# A nanobody against diguanylate cyclase from Hafnia alvei

Target: MIALDCDKLKTINDTLGHHMGDKAITLLGDAIQTSIRKSDYGIRLGGDEFCIILIDCDVERAFITIDLIKQKLKVIDTDAIVNFSYGCYQMKSGDTLSDA

Starting nanobody, numbered sequentially like the target: QVQLVESGGGSVQAGGSLRLSCAASGNYSSLWSMGWFRQGPGKEREGVASIKLIFGSTYYTDSVKGRFTISQDNAKNTIYLQMNSLKPEDTAMYFCAGTSLLGRGYLEPEEYAYWGRGTQVTVSS

Co-folded model of the target and the binder:
């Protein structure tokens, strides 16, 4: 599992307006959506927070996925406003999304 | 959890117009997209129109393009479906739906987790 959030979203909203903050969230969501396989799940958790569930994958695959997201943002984030933080968690038998 | 309540359904003559509303309550900020689906008598539920809630794209099934317009009012956590030039084949129960899933199919019912109870639209010839 990968947890992601958009960096400095409040700063973007406060300095560039809520329209640009909304754009940043949308660009991050689009980058996630186009970087995961059909077997994987991208999920909006709320606000600027996202989760990726990689099916039958190890942590190395998670870092590959992160690199794909970064590469996609270089193409679609033409104003270079989107930065994100992430954390990786290897899910184990019995784990749920609330445990992560 | 997100709860969806539709309104605006009814009966109208062919060529007429209706506007459906869907108010969302609960964790609205967790939704990625919302949409309208319909189910006619003896038919499977099908996607009609959907929208990415954050300044996003709209999607329409071919049979409604140019006649129906989906829109949103984020201040009211509400989406709308403006239905113009209605035809008898548009007669169906219309459902509002929402999902937190990214990019799997915006008109596919199986991608949506939250559903309203539906509002009936009947178009007489």
């Amino acid at each position: 599992m990968i947890a992601l959030d958009c960096d400095k979203l409040k700063t973007i909203n406060d300095t560039l307006g809520h329209h640009m903050g909304d754009k940043a969230i949308t660009l991050l969501g689009d980058a996630i959506q186009t970087s995961i396989r059909k077997s994987d799940y991208g999920i909006r958790l709320g606000g600027d927070e996202f989760c990726i569930i990689l099916i039958d994958c190890d942590v190395e695959r998670a870092f590959i996925t992160i690199d794909l997201i970064k590469q996609k943002l270089k193409v679609i984030d033409t104003d270079a406003i989107v930065n994100f933080s992430y954390g990786c968690y290897q899910m184990k038998s019995g784990d749920t999304l609330s445990d992560a | 959890q997100v709860q969806l309540v539709e309104s605006g359904g009814g009966s109208v003559q062919a060529g007429g117009s209706l506007r459906l509303s869907c108010a969302a309550s609960g964790n609205y900020s967790s939704l990625w997209s919302m949409g309208w689906f319909r189910q006619g008598p003896g038919k499977e539920r099908e996607g009609v129109a959907s929208i990415k809630l954050i300044f996003g794209s709209t999607y329409y099934t071919d049979s409604v393009k140019g006649r129906f317009t989906i829109s949103q009012d984020n201040a009211k956590n509400t989406i709308y479906l403006q239905m113009n030039s209605l035809k008898p084949e548009d007669t169906a129960m219309y459902f509002c739906a929402g999902t937190s899933l990214l990019g799997r199919g915006y008109l596919e019912p199986e991608e949506y987790a939250y559903w309203g109870r539906g509002t009936q639209v009947t178009v007489s010839s």

Every structure and binding effect we discuss is predicted, not measured.

## 1. S29L

As a result of S29L, much of the predicted affinity is lost. The binder's S29, in CDR1, hydrogen-bonds through its backbone to the target's R44 and G47. With leucine, the model finds no reliable binding arrangement, perhaps because this spot cannot accommodate a bulky, greasy group.

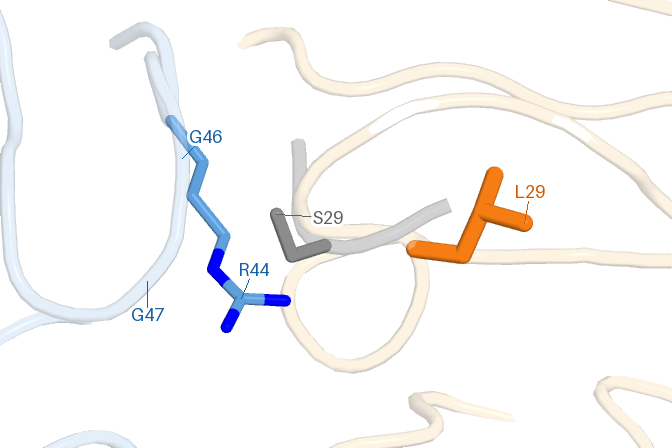
S29L, laid onto the earlier pose near target R44, G46 and G47, with the old side chain gray, the new one orange and the target blue. These views use one predicted model apiece and draw its polar contacts as dashes; the text follows the consensus of the predictions, so the two can differ.

## 2. L31G

Against the baseline, still our starting design, L31G loses heavily on predicted affinity. L31 also offers its backbone to target R44. Glycine keeps those atoms, yet the docking becomes uncertain, so the side chain may help hold CDR1 in shape.

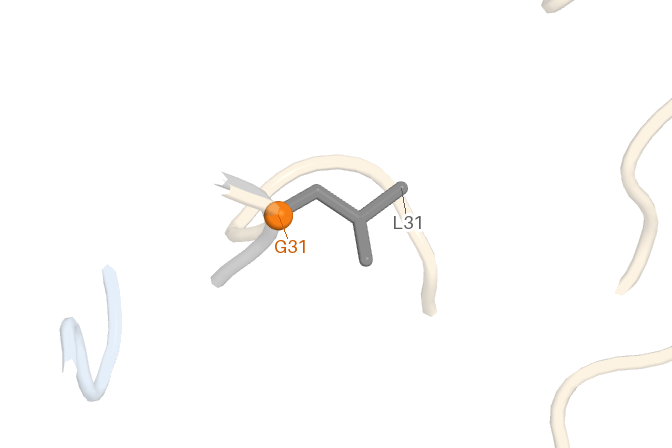
L31G, with no target residue close enough to draw.

## 3. L102I

Swap in L102I and the binder is predicted to bind much like the baseline. In CDR3, L102 nestles against target G29, I32, Q33, G42 and F50. Isoleucine keeps its backbone bond to G42 and trades I32 for I43, while the binder's F55 leaves target H19. Either isomer seems to suit this largely hydrophobic patch, and we keep leucine.

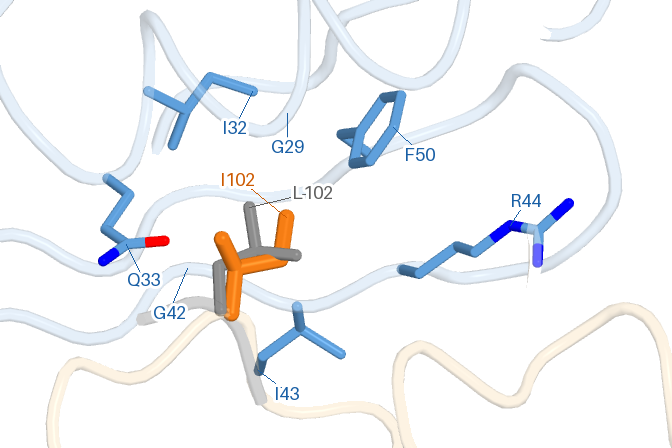
L102I among target G29, I32, Q33, G42, I43, R44 and F50.

## 4. S30E+L31N+I54V+G103A

The modelled grip of the S30E+L31N+I54V+G103A candidate loosens sharply. Its placement is unreliable, so we have no new contacts to read. It alters L31 and G103, whose backbones bond to target R44 and Q33, and shortens the well-packed I54, but we cannot single out a cause.

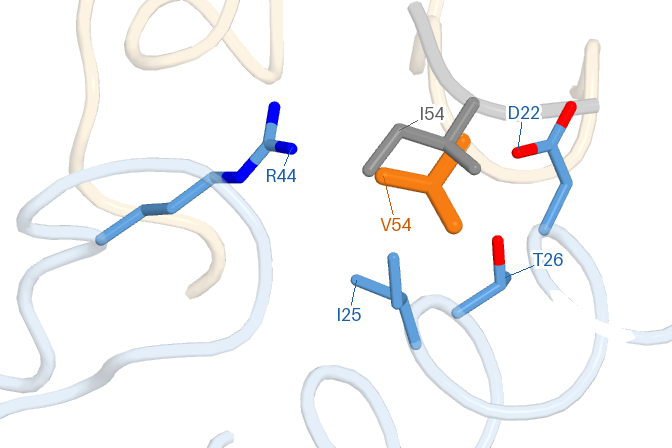
I54V, laid onto the earlier pose near target D22, I25, T26 and R44.

## 5. L31K+K52Y+F55T+L102N

With L31K+K52Y+F55T+L102N in place, the binder is predicted to fall far below the baseline. No convincing complex emerges. Tyrosine cannot reproduce K52's salt bridge to target D30, and asparagine puts a polar group where L102 packs. Either could be costly, as could the other substitutions.

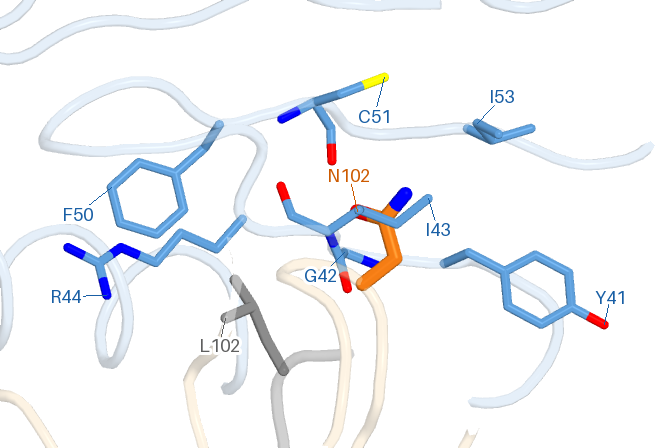
L102N, laid onto the earlier pose near target Y41, G42, I43, R44 and F50.

## 6. S29G+S30K+L102A+G103Q

As a result of S29G+S30K+L102A+G103Q, computed affinity drops steeply. The binder again has no dependable position on the target. Alanine removes most of L102's packing surface, a plausible cause, though CDR1 and neighbouring G103 change too.

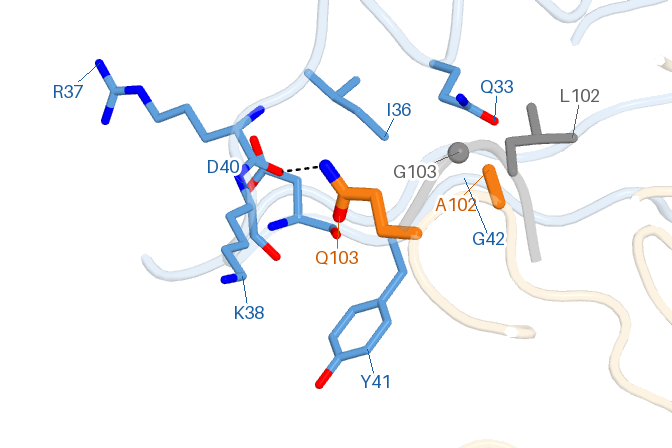
L102A+G103Q near target Q33, I36, R37, K38, Y41 and G42.

## 7. S29D

Against the baseline, S29D roughly ties on predicted affinity. Aspartate preserves the backbone bonds to target R44 and G47 but forms no salt bridge with that arginine. Serine's hydroxyl appears dispensable, although with nothing gained we retain it.

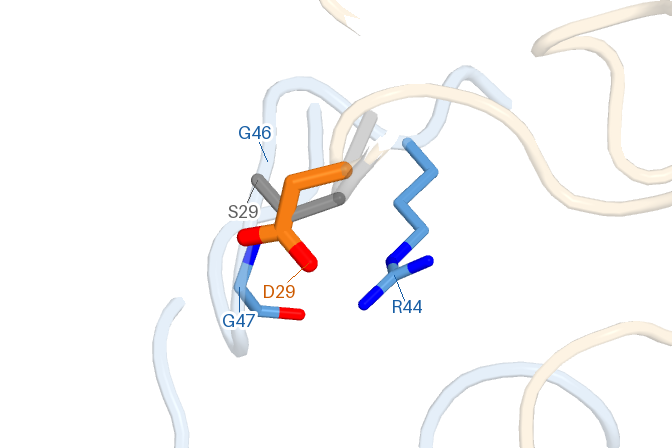
S29D beside target R44, G46 and G47.

## 8. I54L

Swap in I54L and we get a stronger binder in the prediction. This CDR2 residue rests against target D22, I25 and R44 both before and after, so the contacts do not explain the gain. Moving the branch away from the backbone may give a more comfortable fit. I54L joins the baseline.

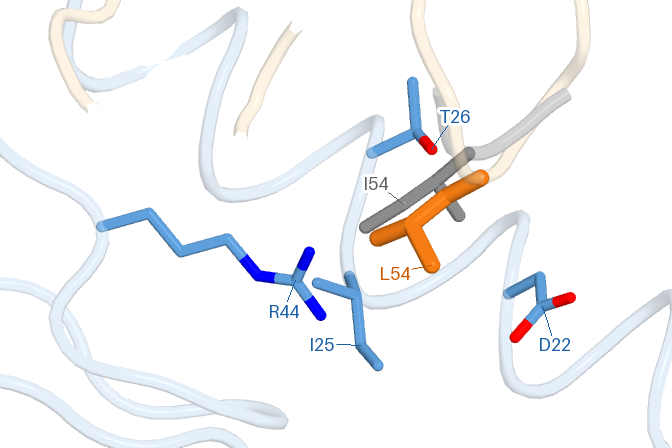
I54L beside target D22, I25, T26 and R44.

## 9. S29Q+W32S+K52R+L101Y

The predicted grip of the S29Q+W32S+K52R+L101Y candidate loosens greatly. The model cannot place it with confidence. Notice that W32 lays a broad ring over target T26, G29 and F50, which serine cannot cover. That is a reasonable suspect, but it is not tested alone.

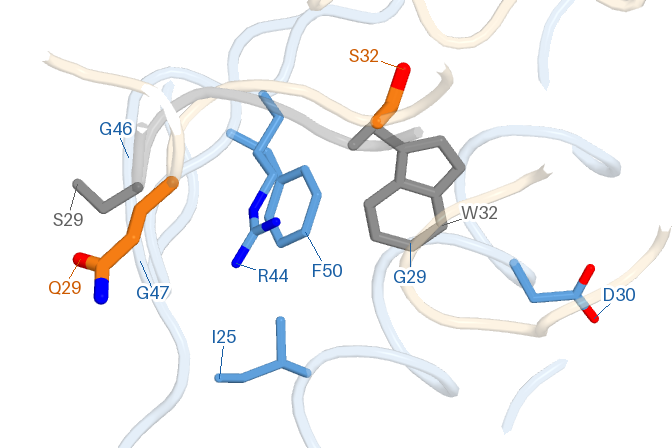
S29Q+W32S near target I25, G29, D30, R44, G47 and F50.

## 10. G103I

With G103I in place, the binder is predicted to outbind the baseline. By now G103 only grazes target Q33, and isoleucine does the same. Next door, however, the binder's L102 picks up target I43. Replacing a flexible glycine may steady CDR3, and we carry G103I forward.

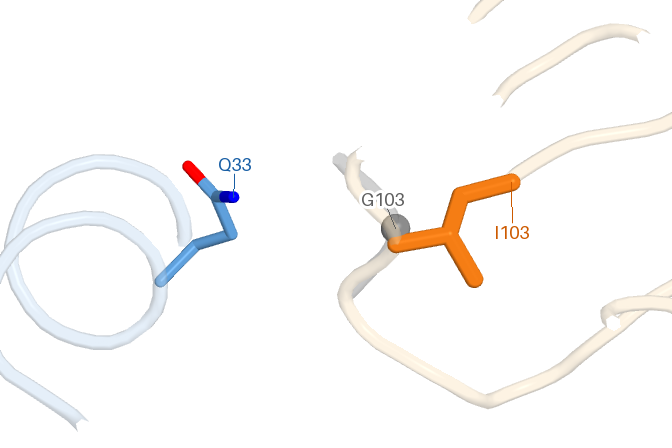
G103I beside target Q33.

## 11. L102Y

As a result of L102Y, predicted affinity falls a long way. Leucine fits between the target's helix, at G29, I32 and Q33, and its strands, at G42, I43 and F50. Tyrosine yields no trustworthy complex. Since isoleucine was tolerated, this recess probably wants a compact aliphatic group.

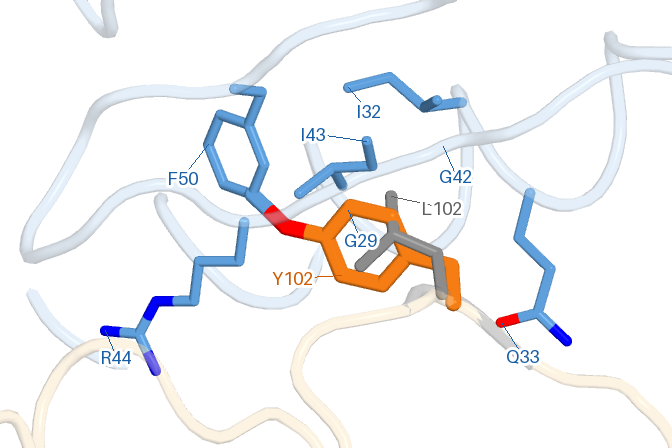
L102Y among target G29, I32, Q33, G42, I43, R44 and F50.

## 12. L54W+S100N+L101I+I103L

Against the baseline, L54W+S100N+L101I+I103L loses by a wide margin on computed affinity. N100 adds a hydrogen bond to target R44 and packs against I43. But W54 gives up target I25, the binder's L102 leaves I43, and its R104 shifts from Q33 toward R37 and K38. The new contacts apparently do not compensate.

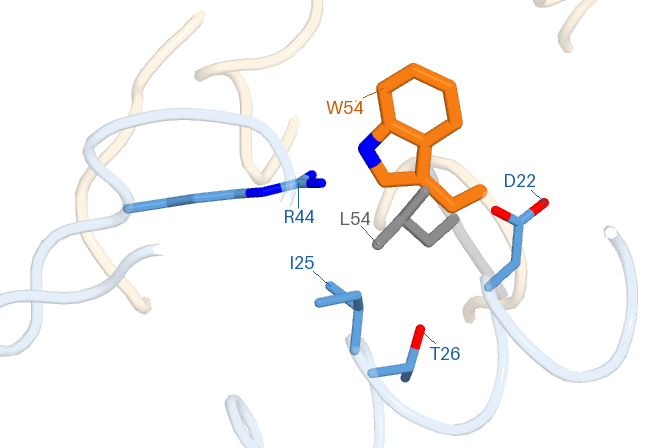
L54W beside target D22, I25, T26 and R44.

## 13. S29E+S30R+S100N+R104G

Swap in S29E+S30R+S100N+R104G and the binder is expected to bind more weakly. R30 gains packing on target L45, and N100 keeps the backbone bond to R44. However, E29 loses the bond to G47, and glycine removes R104's hydrogen bonds to the target backbone at Q33 and I36. Both losses may contribute.

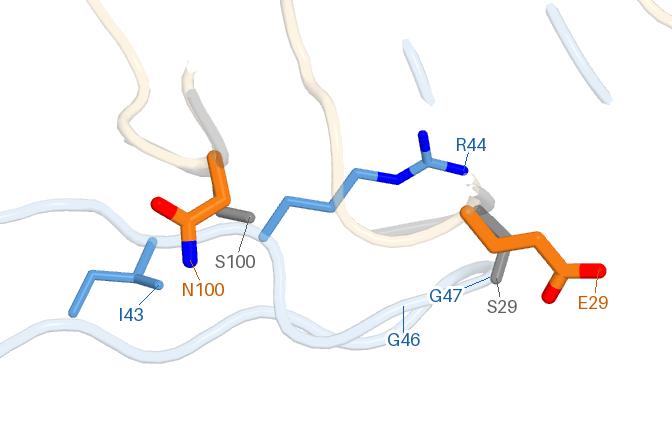
S29E+S100N near target I43, R44, G46 and G47.

## 14. S100Y

The modelled grip of the S100Y candidate loosens. Tyrosine maintains serine's backbone pairing with target R44, but over in CDR1, S29 loses its bond to target G47. A large ring may nudge the neighbouring loop out of position.

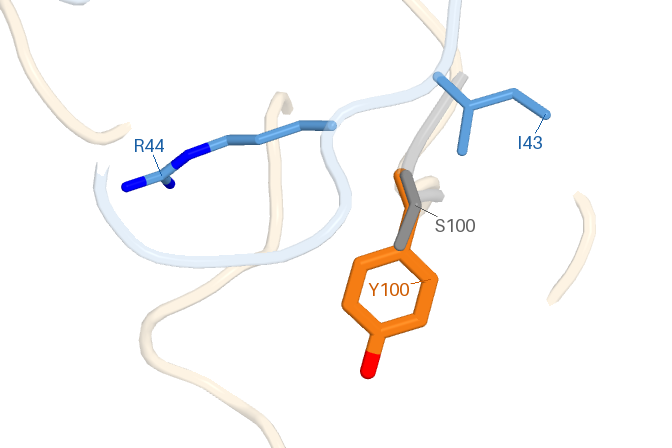
S100Y beside target I43 and R44.

## 15. K52R+L53P+F55D+S57R

With K52R+L53P+F55D+S57R in place, the binder is predicted to outperform the baseline. Arginine preserves the salt bridge to target D30, and D55 rests on T26, as F55 does by this stage. Positions 53 and 57 make no lasting contact before or after, while the binder's N27 gains a hydrogen bond to the backbone of target L45. A reshaped CDR2 may help indirectly, but no single substitution can take credit. All four enter the baseline.

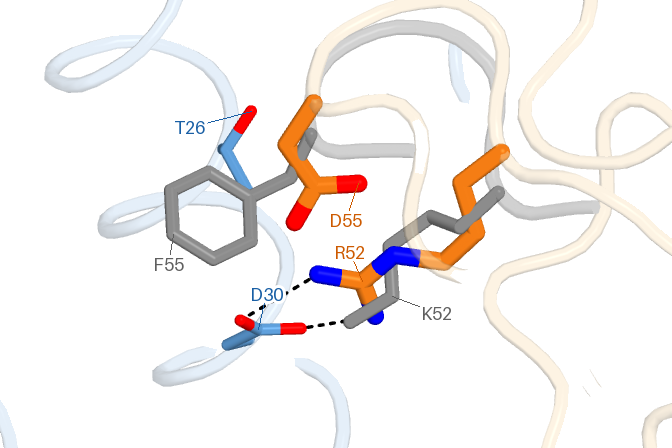
K52R+F55D beside target T26 and D30.

## 16. N27P+S29T+D55E+S100T

As a result of N27P+S29T+D55E+S100T, predicted affinity is lost. T100 still pairs with target R44, and the binder's S30 gains packing on G46. But P27 and T29 let go of target L45, R44 and G47, and the longer E55 brings its negative charge near target D30. Lost hydrogen bonds and repulsion are both plausible costs.

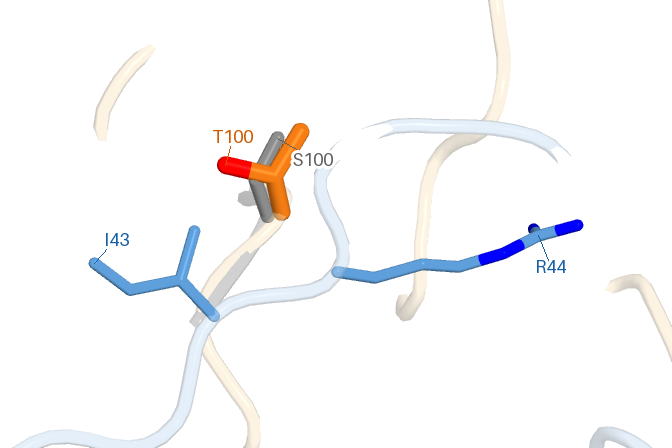
S100T beside target I43 and R44.

## 17. S29A

Against the baseline, S29A roughly ties on predicted affinity. Alanine keeps both backbone bonds, to target R44 and G47, which again suggests that the main chain does the work here. Serine stays.

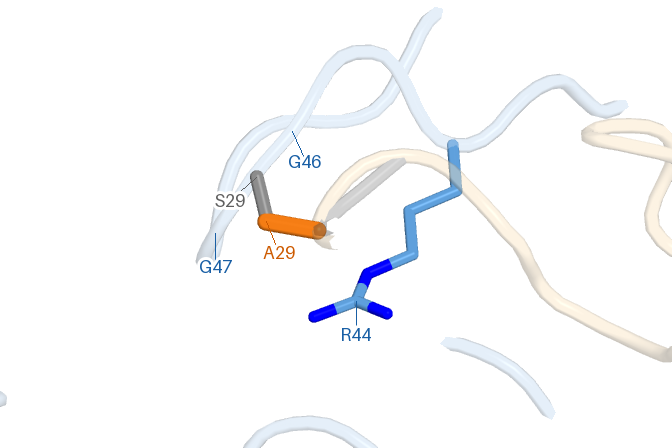
S29A beside target R44, G46 and G47.

## What this target wants

Our best design is candidate 15, carrying K52R+L53P+I54L+F55D+S57R+G103I. It is predicted to bind far better than the start, with a confidently modelled interface.

Final sequence: QVQLVESGGGSVQAGGSLRLSCAASGNYSSLWSMGWFRQGPGKEREGVASIRPLDGRTYYTDSVKGRFTISQDNAKNTIYLQMNSLKPEDTAMYFCAGTSLLIRGYLEPEEYAYWGRGTQVTVSS

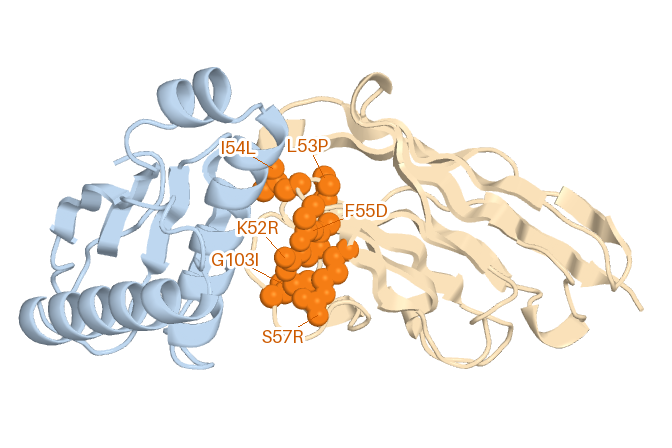
The final complex, with the target pale blue, the binder pale orange and side chains that differ from the start as orange spheres.

So what do the predictions favor? Around target R44 and G47, they favor undisturbed backbone hydrogen bonds from binder positions 29, 31 and 100. Serine, alanine or aspartate suits 29, leucine is worth keeping at 31, and serine at 100.

For packing, they favor leucine or isoleucine at binder position 102, between the target's helix and strands, and leucine at 54, against target I25. Isoleucine is preferred to glycine at 103. W32 covers target T26, G29 and F50 and looks worth preserving, although it is never changed alone.

The final design's polar links are a positive charge at binder position 52 facing target D30, N27 bonding to the target backbone at L45, and R104 doing so at Q33 and I36.

The clearest things to avoid are leucine at binder position 29, glycine at 31 and tyrosine at 100 or 102. With less certainty, the predictions also discourage tryptophan at 54, small or polar residues at 102, and an acidic side chain reaching toward target D30.